The target was a DUF7041 domain-containing protein from Araneoidea.

Target sequence: MTEISAVRIPPYNFGDPHLWFAMCDRTFGLGVPKAVTDSVTKFNYIVSNLPPEAAAIVRDVIINPDTVDPYTQIKTQLIQRSGESSQQELRKLLSGEELGDRKPSELLRIMNRRAASHNVPKELMLELFLQQLPTSVQTILASITPITVEKAAEVADRILEVNPTTAPLSTHAISSSSEDRILQEIQRLNKRIDELQLQRNRGEVRTRSRSRKRSFSRPREEGVCWYHQQFQDKARKCSPLCTYSKNGSSGK

Starting minibinder sequence: NFEVEIEMEIKGDNGKTIRIRLNGILNEEQLRYLFIVLLVLIEDVIKAADEDDEITINITIKIKNEDGDEREIKIEIYIKNGEILVVVIEVQ

Predicted starting complex, target first:
């Protein structure tokens, strides 16, 4: 009753600076013992409550304020500059940023920066991003359901790092069936998964005796598939590349 | 060219299932890209898995070549106790 709390400025609203200032004006009207009406006092409340990103927009006003009405000045300038800067960035985003020599993930970072003050739908961001990729990559990524733009960028980075002309699917080989090419890709996949397993196990290197492993962990190294390592003669499935044999004949 | 249909199903021990699909007609270069996509998605699951997680990844790849020959490939990956147990491909 005798003392009510000091004026509390609401958190800055990046999406709607107009609304934020309207709320600040209402808050100033609630001041005790009387409403905050002095322009310099209002200005000081604003400056002390601006996050760094917003303060940067009106840095010049903060450092060298109008001597008569600094509150109206900072209010007007912050609203105007936020709208102009925000709208310009949106126009750049929609017009398309070319990939150039950048990684797809670097392009996405630029696009996210330009969309920062807008609620750009994730589906639109994905479409805008894919449009900047090589057509063959765009076709693949557009066919995946569901995919986020972040995952699309990660995949695109890896696709573009791989030199397709140096892939093991060489056209110089004697004509192979399409089944042989698929098996080669599966072998490459298995090799990479084995490498990931090794990376996860690096912190477990021990100077102990030879066979301290208590669980199955290396099914593919010996040419025998996981099914035959686990189930031996009872395996109901087999890899096409499996070398398992009961008596010197392959399982296939 | 290849007509390809892929479904990737990721099941966790919490009962949630994530499905990812791809359908399209791909040339040989894009077939390589397809496996890069699969690898990235598998890596994400492996990296996100905690030691207490049990995760199953089921991948079905249906491929039809220009001659009309059809193949179906199934890949199963099981992750338990920090170990990756890759299950072999069935080709029909």
């Amino acid at each position: 009753m005798t003392e009510i709390s000091a004026v509390r400025i609401p958190p800055y609203n990046f999406g709607d600076p107009h609304l934020w200032f309207a709320m600040c004006d209402r808050t100033f009207g609630l001041g005790v013992p009387k409403a905050v009406t002095d322009s310099v006092t209002k200005f000081n409340y604003i400056v002390s409550n601006l996050p760094p990103e917003a303060a940067a927009i009106v840095r010049d006003v903060i450092i060298n304020p109008d001597t008569v009405d600094p509150y109206t000045q900072i209010k007007t300038q912050l609203i105007q500059r936020s709208g102009e800067s925000s709208q310009q960035e949106l126009r750049k985003l929609l017009s398309g940023e070319e990939l150039g020599d950048r990684k797809p993930s670097e392009l996405l970072r630029i696009m996210n920066r330009r969309a920062a003050s807008h609620n750009v739908p994730k589906e639109l961001m994905l479409e805008l991003f894919l449009q900047q990729l090589p057509t063959s990559v765009q076709t693949i990524l557009a066919s995946i359901t569901p995919i986020t733009v972040e995952k699309a960028a990660e995949v695109a980075d890896r696709i573009l790092e791989v030199n397709p002309t140096t892939a093991p699917l060489s056209t110089h080989a004697i004509s192979s069936s399409s089944e042989d090419r698929i098996l080669q890709e599966i072998q490459r996949l298995n090799k990479r998964i084995d490498e990931l397993q090794l990376q996860r196990n690096r912190g477990e290197v021990r100077t102990r005796s030879r066979s301290r492993k208590r669980s199955f962990s290396r099914p593919r190294e010996e040419g025998v598939c996981w099914y035959h390592q686990q189930f031996q003669d009872k395996a109901r499935k087999c890899s096409p590349l499996c070398t398992y044999s009961k008596n010197g004949s392959s399982g296939k | 060219n290849f007509e390809v249909e892929i479904e990737m199903e990721i099941k966790g021990d919490n009962g949630k299932t994530i499905r990812i699909r791809l359908n399209g007609i791909l040339n040989e270069e894009q077939l390589r890209y397809l496996f890069i996509v699969l690898l990235v998605l598998i890596e994400d699951v492996i990296k996100a898995a905690d030691e207490d997680d049990e995760i199953t990844i089921n991948i079905t790849i249906k491929i039809k070549n220009e001659d009309g020959d059809e193949r179906e490939i199934k890949i199963e990956i099981y992750i338990k106790n920090g170990e990756i147990l890759v299950v072999v491909i069935e080709v029909q």

All structures and binding changes described here were computed by a model, not measured.

## Candidate 1: F35M

F35, on the binder's helix, packed against target E185 and I186. Predicted binding under F35M was severely impaired, and the binder could not be placed reliably. Flexible methionine may have been a poor substitute for the broad, rigid ring. The starting design remained the template, the best design so far and the base for further mutations.

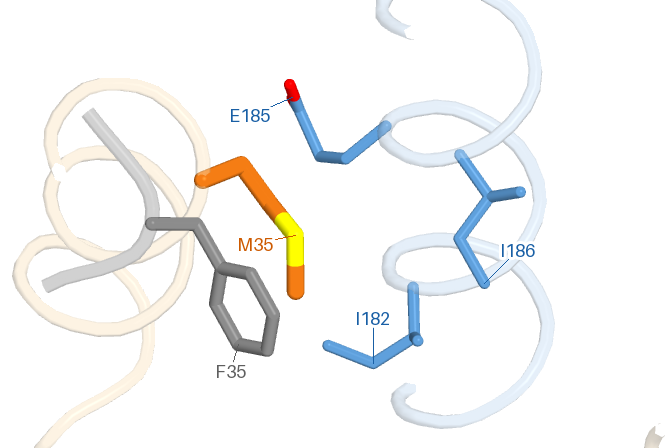
F35M is shown with the old side chain in gray, the new one in orange, and target I182, E185 and I186 in blue. In every panel, a dashed line is a polar contact in that particular model; the text counts only contacts that most of the models share.

## Candidate 2: T56I

T56, on the binder's third strand, made no consistent contact with the target. When T56I was introduced, the modelled complex was tighter, and this candidate became the template. Isoleucine made no steady contact either, and some contacts elsewhere disappeared, including a backbone hydrogen bond between binder R21 and target T145. The contacts did not explain the gain.

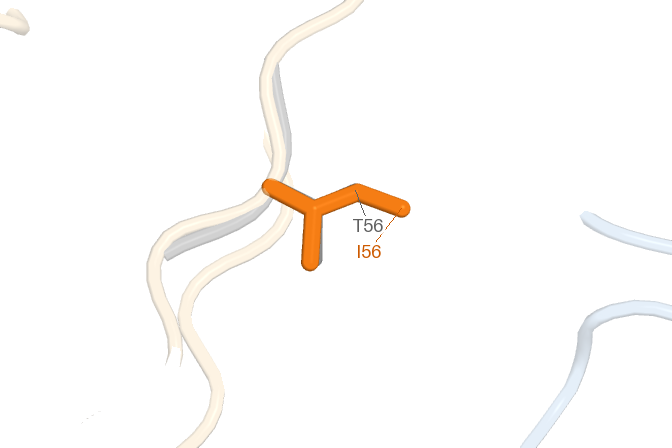
T56I is shown with the old binder laid onto the new pose and no target residue close enough to draw.

## Candidate 3: E54L

E54 sat in a binder loop with no stable partner on the target. Engineered into the template, E54L greatly loosened predicted binding. No dependable pose emerged to explain why, though a hydrophobic side chain may have suited the loop poorly.

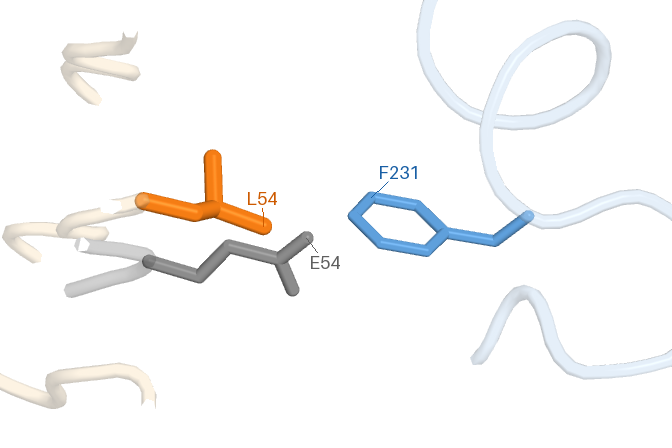
E54L is shown near target F231.

## Candidate 4: Q30W and E43W

On the binder's helix, Q30 hydrogen-bonded to the backbone of target S136 and touched S136 and I140. Binder E43 formed salt bridges with target R158 and R192 and rested against L196. Relative to the template, Q30W with E43W seemed to strongly disfavor complex formation in the model. The binder's position became uncertain. Trading polar bonds for bulky rings was a plausible cause, but neither mutation was tested alone.

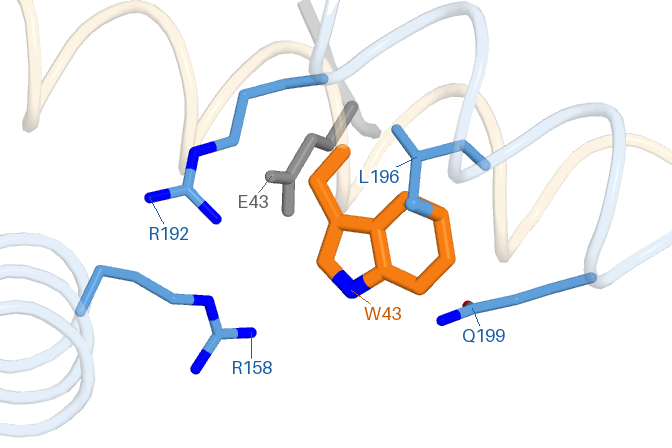
E43W is shown with target R158, R192, L196 and Q199.

## Candidate 5: V86I

V86, on the binder's fifth strand, lay against target I193. With V86I, predicted binding deteriorated. The pose shifted, the isoleucine only grazed target R218, and binder I42 also lost its contact with target I193. The extra carbon may not have fitted the original packing.

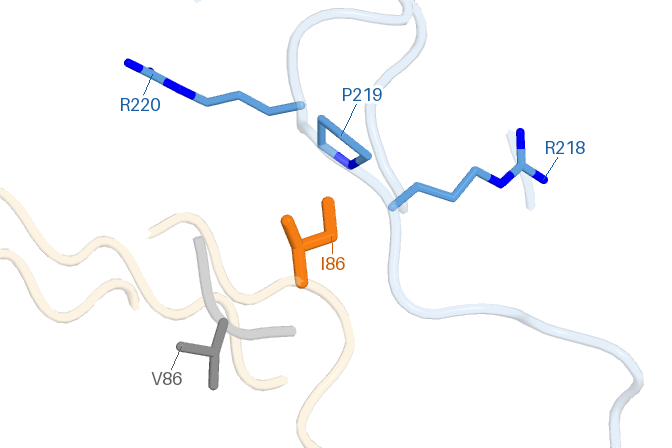
V86I is shown near target R218, P219 and R220, with the old binder laid onto the new pose.

## Candidate 6: L39V and E43D

On the binder's helix, L39 touched target R192, while binder E43 paired with target R158 and R192. Bearing L39V and E43D, the binder was predicted to bind far less strongly. The model found no convincing arrangement. Both side chains were shorter and may have failed to reach their partners, even though aspartate kept the charge.

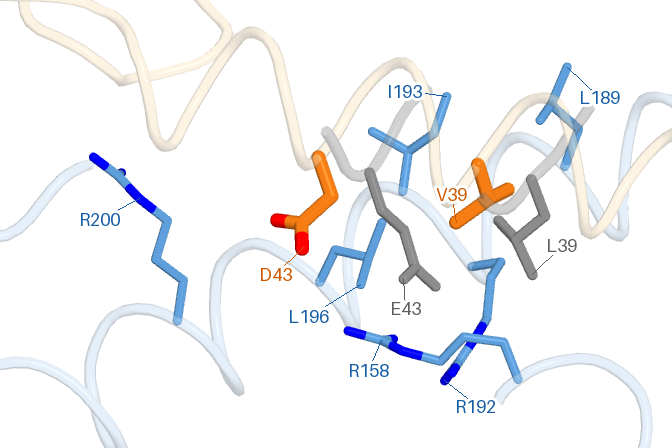
L39V and E43D are shown with target R158, L189, R192, I193, L196 and R200.

## Candidate 7: R21K and Y33K

R21, on the binder's second strand, brushed target S143, I144 and T145. Y33, on its helix, packed against target V137 and I159. Computed binding under R21K and Y33K was heavily impaired, with no trustworthy pose. Placing a charge against that hydrophobic patch was a likely cost, although the two mutations were not separated.

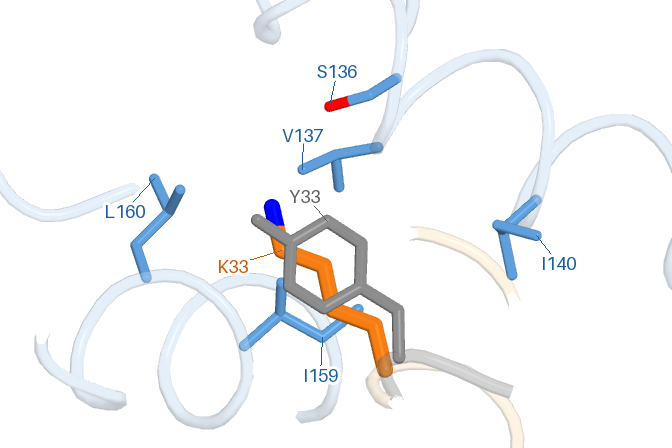
Y33K is shown on the earlier design's pose, with target S136, V137, I140, I159 and L160.

## Candidate 8: E76Y

E76, on the binder's fourth strand, had no lasting target contact in the template. When E76Y was introduced, the predicted complex was weaker. Tyrosine found no steady partner either, but the pose moved. Some contacts formed, while binder I42, G82 and L85 lost theirs with target I193, Q197 and W226, respectively, suggesting an indirect effect.

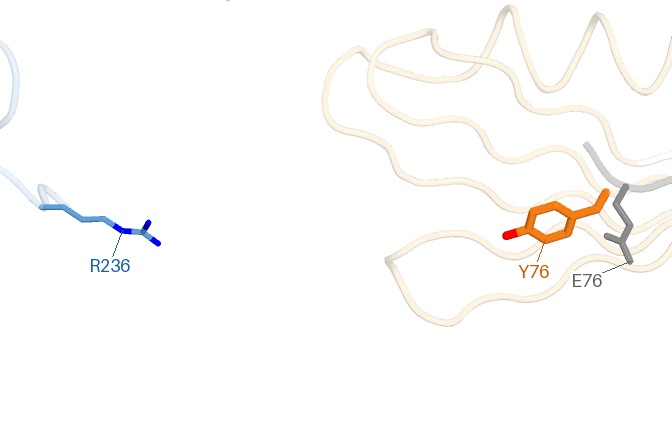
E76Y is shown near target R236.

## Candidate 9: L41Y

L41, on the binder's helix, did not consistently touch the target in this template. Engineered into it, L41Y sharply loosened modelled binding. The complex could not be predicted with confidence, so the contacts offered no explanation.

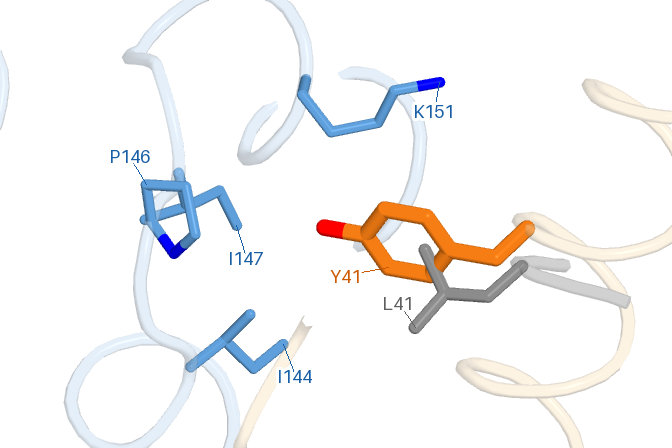
L41Y is shown with target I144, P146, I147 and K151.

## Candidate 10: L39V

Binder L39, which leaned on target R192, was now mutated alone. Relative to the template, L39V seemed to strongly disfavor complex formation in the prediction, and no reliable pose was found. Valine was therefore damaging even without E43D, perhaps because it was too short or because its β-branched shape suited the helix poorly.

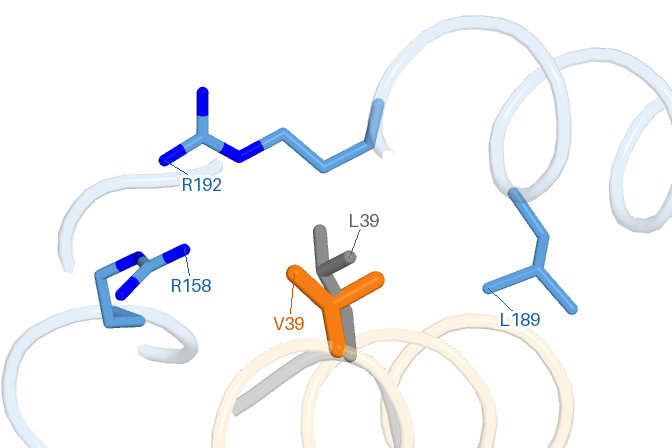
L39V is shown with target R158, L189 and R192.

## Candidate 11: L39F and E76D

Binder L39 touched target R192, whereas binder E76 had no regular partner. With L39F and E76D, computed binding deteriorated. Yet phenylalanine reached target L189, R192 and L196, and the binder's second strand gained contacts, while aspartate stayed unengaged. More contacts did not mean a better design, and the loss could not be assigned to either mutation.

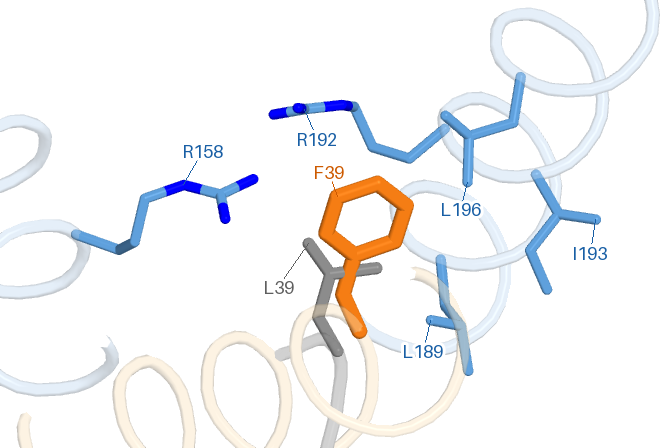
L39F is shown with target R158, L189, R192, I193 and L196.

## Candidate 12: L31R

L31, on the binder's helix, only skimmed target R181 and I182. Bearing L31R, the binder was expected to bind much less strongly. Arginine formed a salt bridge with target E185 but also pressed against the positively charged target R181. The pose shifted, and binder L26 and Q30 lost their packing with target I140. Repulsion and lost packing probably outweighed the new bridge.

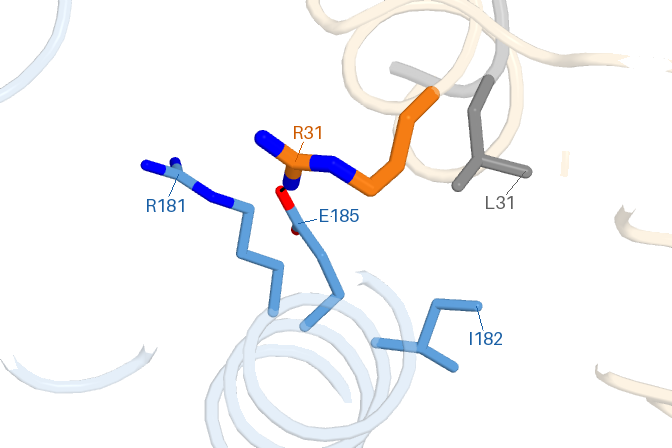
L31R is shown with target R181, I182 and E185.

## Candidate 13: L39E

L39E put a negative charge where the binder's leucine had rested against target R192. Predicted binding under L39E was improved. Glutamate kept that contact, added packing with target L189 and formed a salt bridge with target R158. As the pose adjusted, binder R21 regained its backbone hydrogen bond with target T145. Glutamate probably offered both enough length to pack and a charge suited to the nearby arginines. L39E joined T56I in the template.

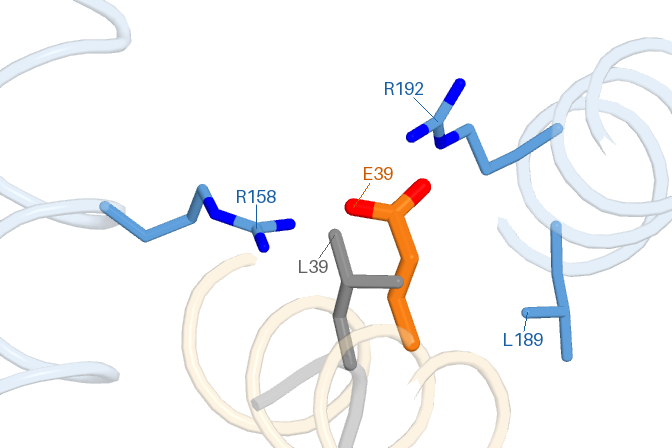
L39E is shown with target R158, L189 and R192.

## Candidate 14: D69R and V91I

Neither D69, on the binder's fourth strand, nor V91, near its C-terminus, steadily contacted the target. Relative to the template, D69R with V91I seemed to leave modelled complex formation essentially unaffected. The pose shifted and arginine formed a salt bridge with target E179, while isoleucine remained unengaged. The bridge may have been too exposed to water to add much. Neither mutation was kept.

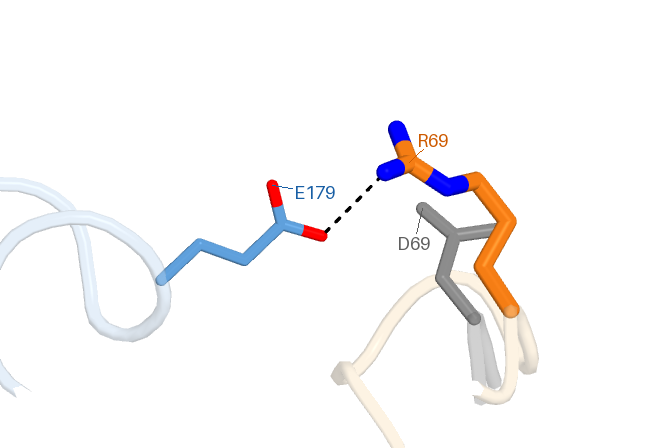
D69R is shown with target E179, with the old binder laid onto the new pose.

## Candidate 15: R21T and L41Y

In the current template, binder R21 shared a backbone hydrogen bond with target T145, and binder L41 touched target K151. With R21T and L41Y, predicted binding improved, and both entered the template. Threonine kept the backbone pairing and added a side-chain hydrogen bond to the backbone of target T145, while tyrosine stayed against target K151. The pose shifted, and binder A49 gained a backbone hydrogen bond to target R200.

Threonine may have secured the strand pairing, but it was never tested alone. Tyrosine had fared badly in candidate 9, so its effect probably depended on R21T, L39E or the altered pose.

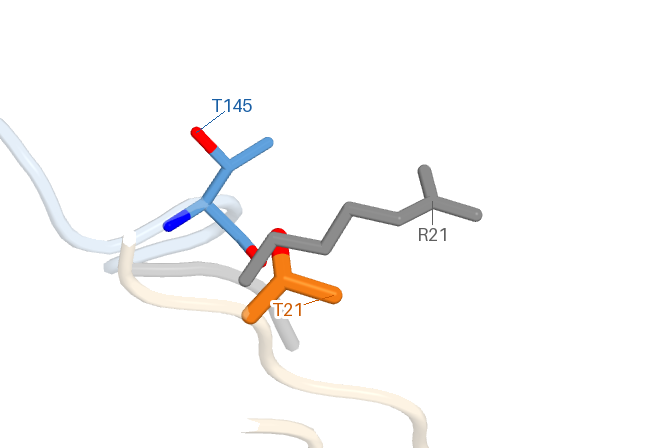
R21T is shown with target T145.

## Candidate 16: E76D and I89V

E76 and I89, on the binder's fourth and fifth strands, both lacked persistent target contacts. Bearing E76D and I89V, the binder was predicted to bind with about the same strength. Neither new side chain engaged the target, which may explain the tolerance, although the pose moved and binder N23 gained a backbone hydrogen bond with target S143. The template was retained.

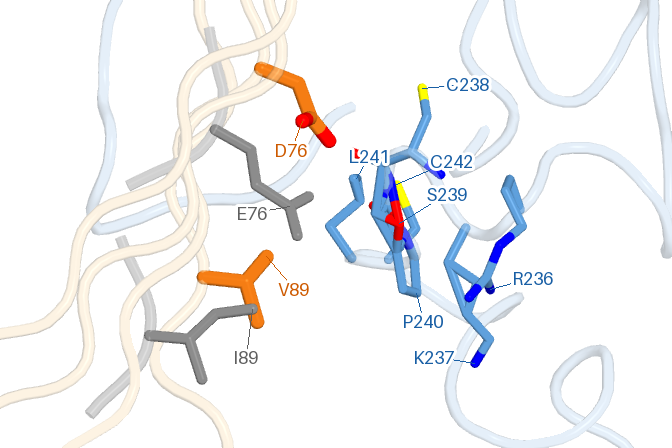
E76D and I89V are shown with the target segment from R236 to C242.

## Candidate 17: K80Y and V88I

K80, on the binder's fourth strand, lay against target W226, and V88, on its fifth, against target I186. When K80Y and V88I were introduced, the computed complex was about as tight as before. Both replacements kept the same partners, suggesting little benefit from the added bulk, and packing with target R200 and I182 was lost elsewhere. Neither mutation was carried forward.

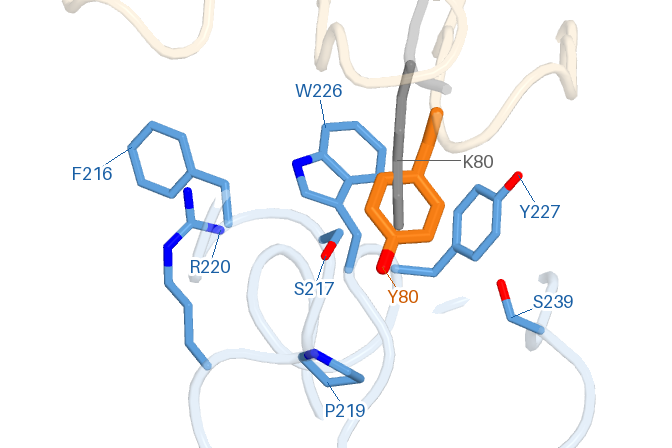
K80Y is shown with nearby target residues, including F216, P219, W226 and Y227.

## The final design

The best design was candidate 15, carrying R21T, L39E, L41Y and T56I. Its predicted binding was far better than that of the starting design, and its interface was modelled with confidence.

Final sequence: NFEVEIEMEIKGDNGKTIRITLNGILNEEQLRYLFIVLEVYIEDVIKAADEDDEIIINITIKIKNEDGDEREIKIEIYIKNGEILVVVIEVQ

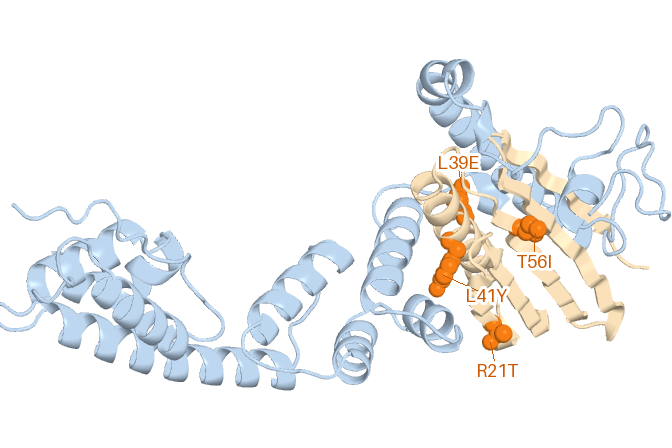
The final complex is shown with the target in pale blue, the binder in pale orange, and side chains that differ from the start as orange spheres.

## What this target wanted from a binder

The predictions favored a binder helix combining hydrophobic packing with well-placed negative charge. Aromatic Y33 and F35 in the binder covered the target patches around I159 and I186, while aliphatic I36, V37, V40 and I42 in the same helix filled out the interface. Glutamates at binder positions 39 and 43 complemented target R158 and R192. Beside the helix, the favored design paired binder T21 with the backbone of target T145 and kept a compact valine at binder position 86 against target I193. Isoleucine was preferred at binder position 56 despite making no steady contact, and tyrosine at 41 was accepted only alongside R21T and L39E.

The predictions disfavored methionine at binder position 35, valine at 39, isoleucine at 86 and arginine at 31, next to target R181. Paired mutations that removed binder Y33 or E43 also fared badly. Binder positions without steady contacts were not automatically safe to change, as E54L and E76Y both weakened predicted binding.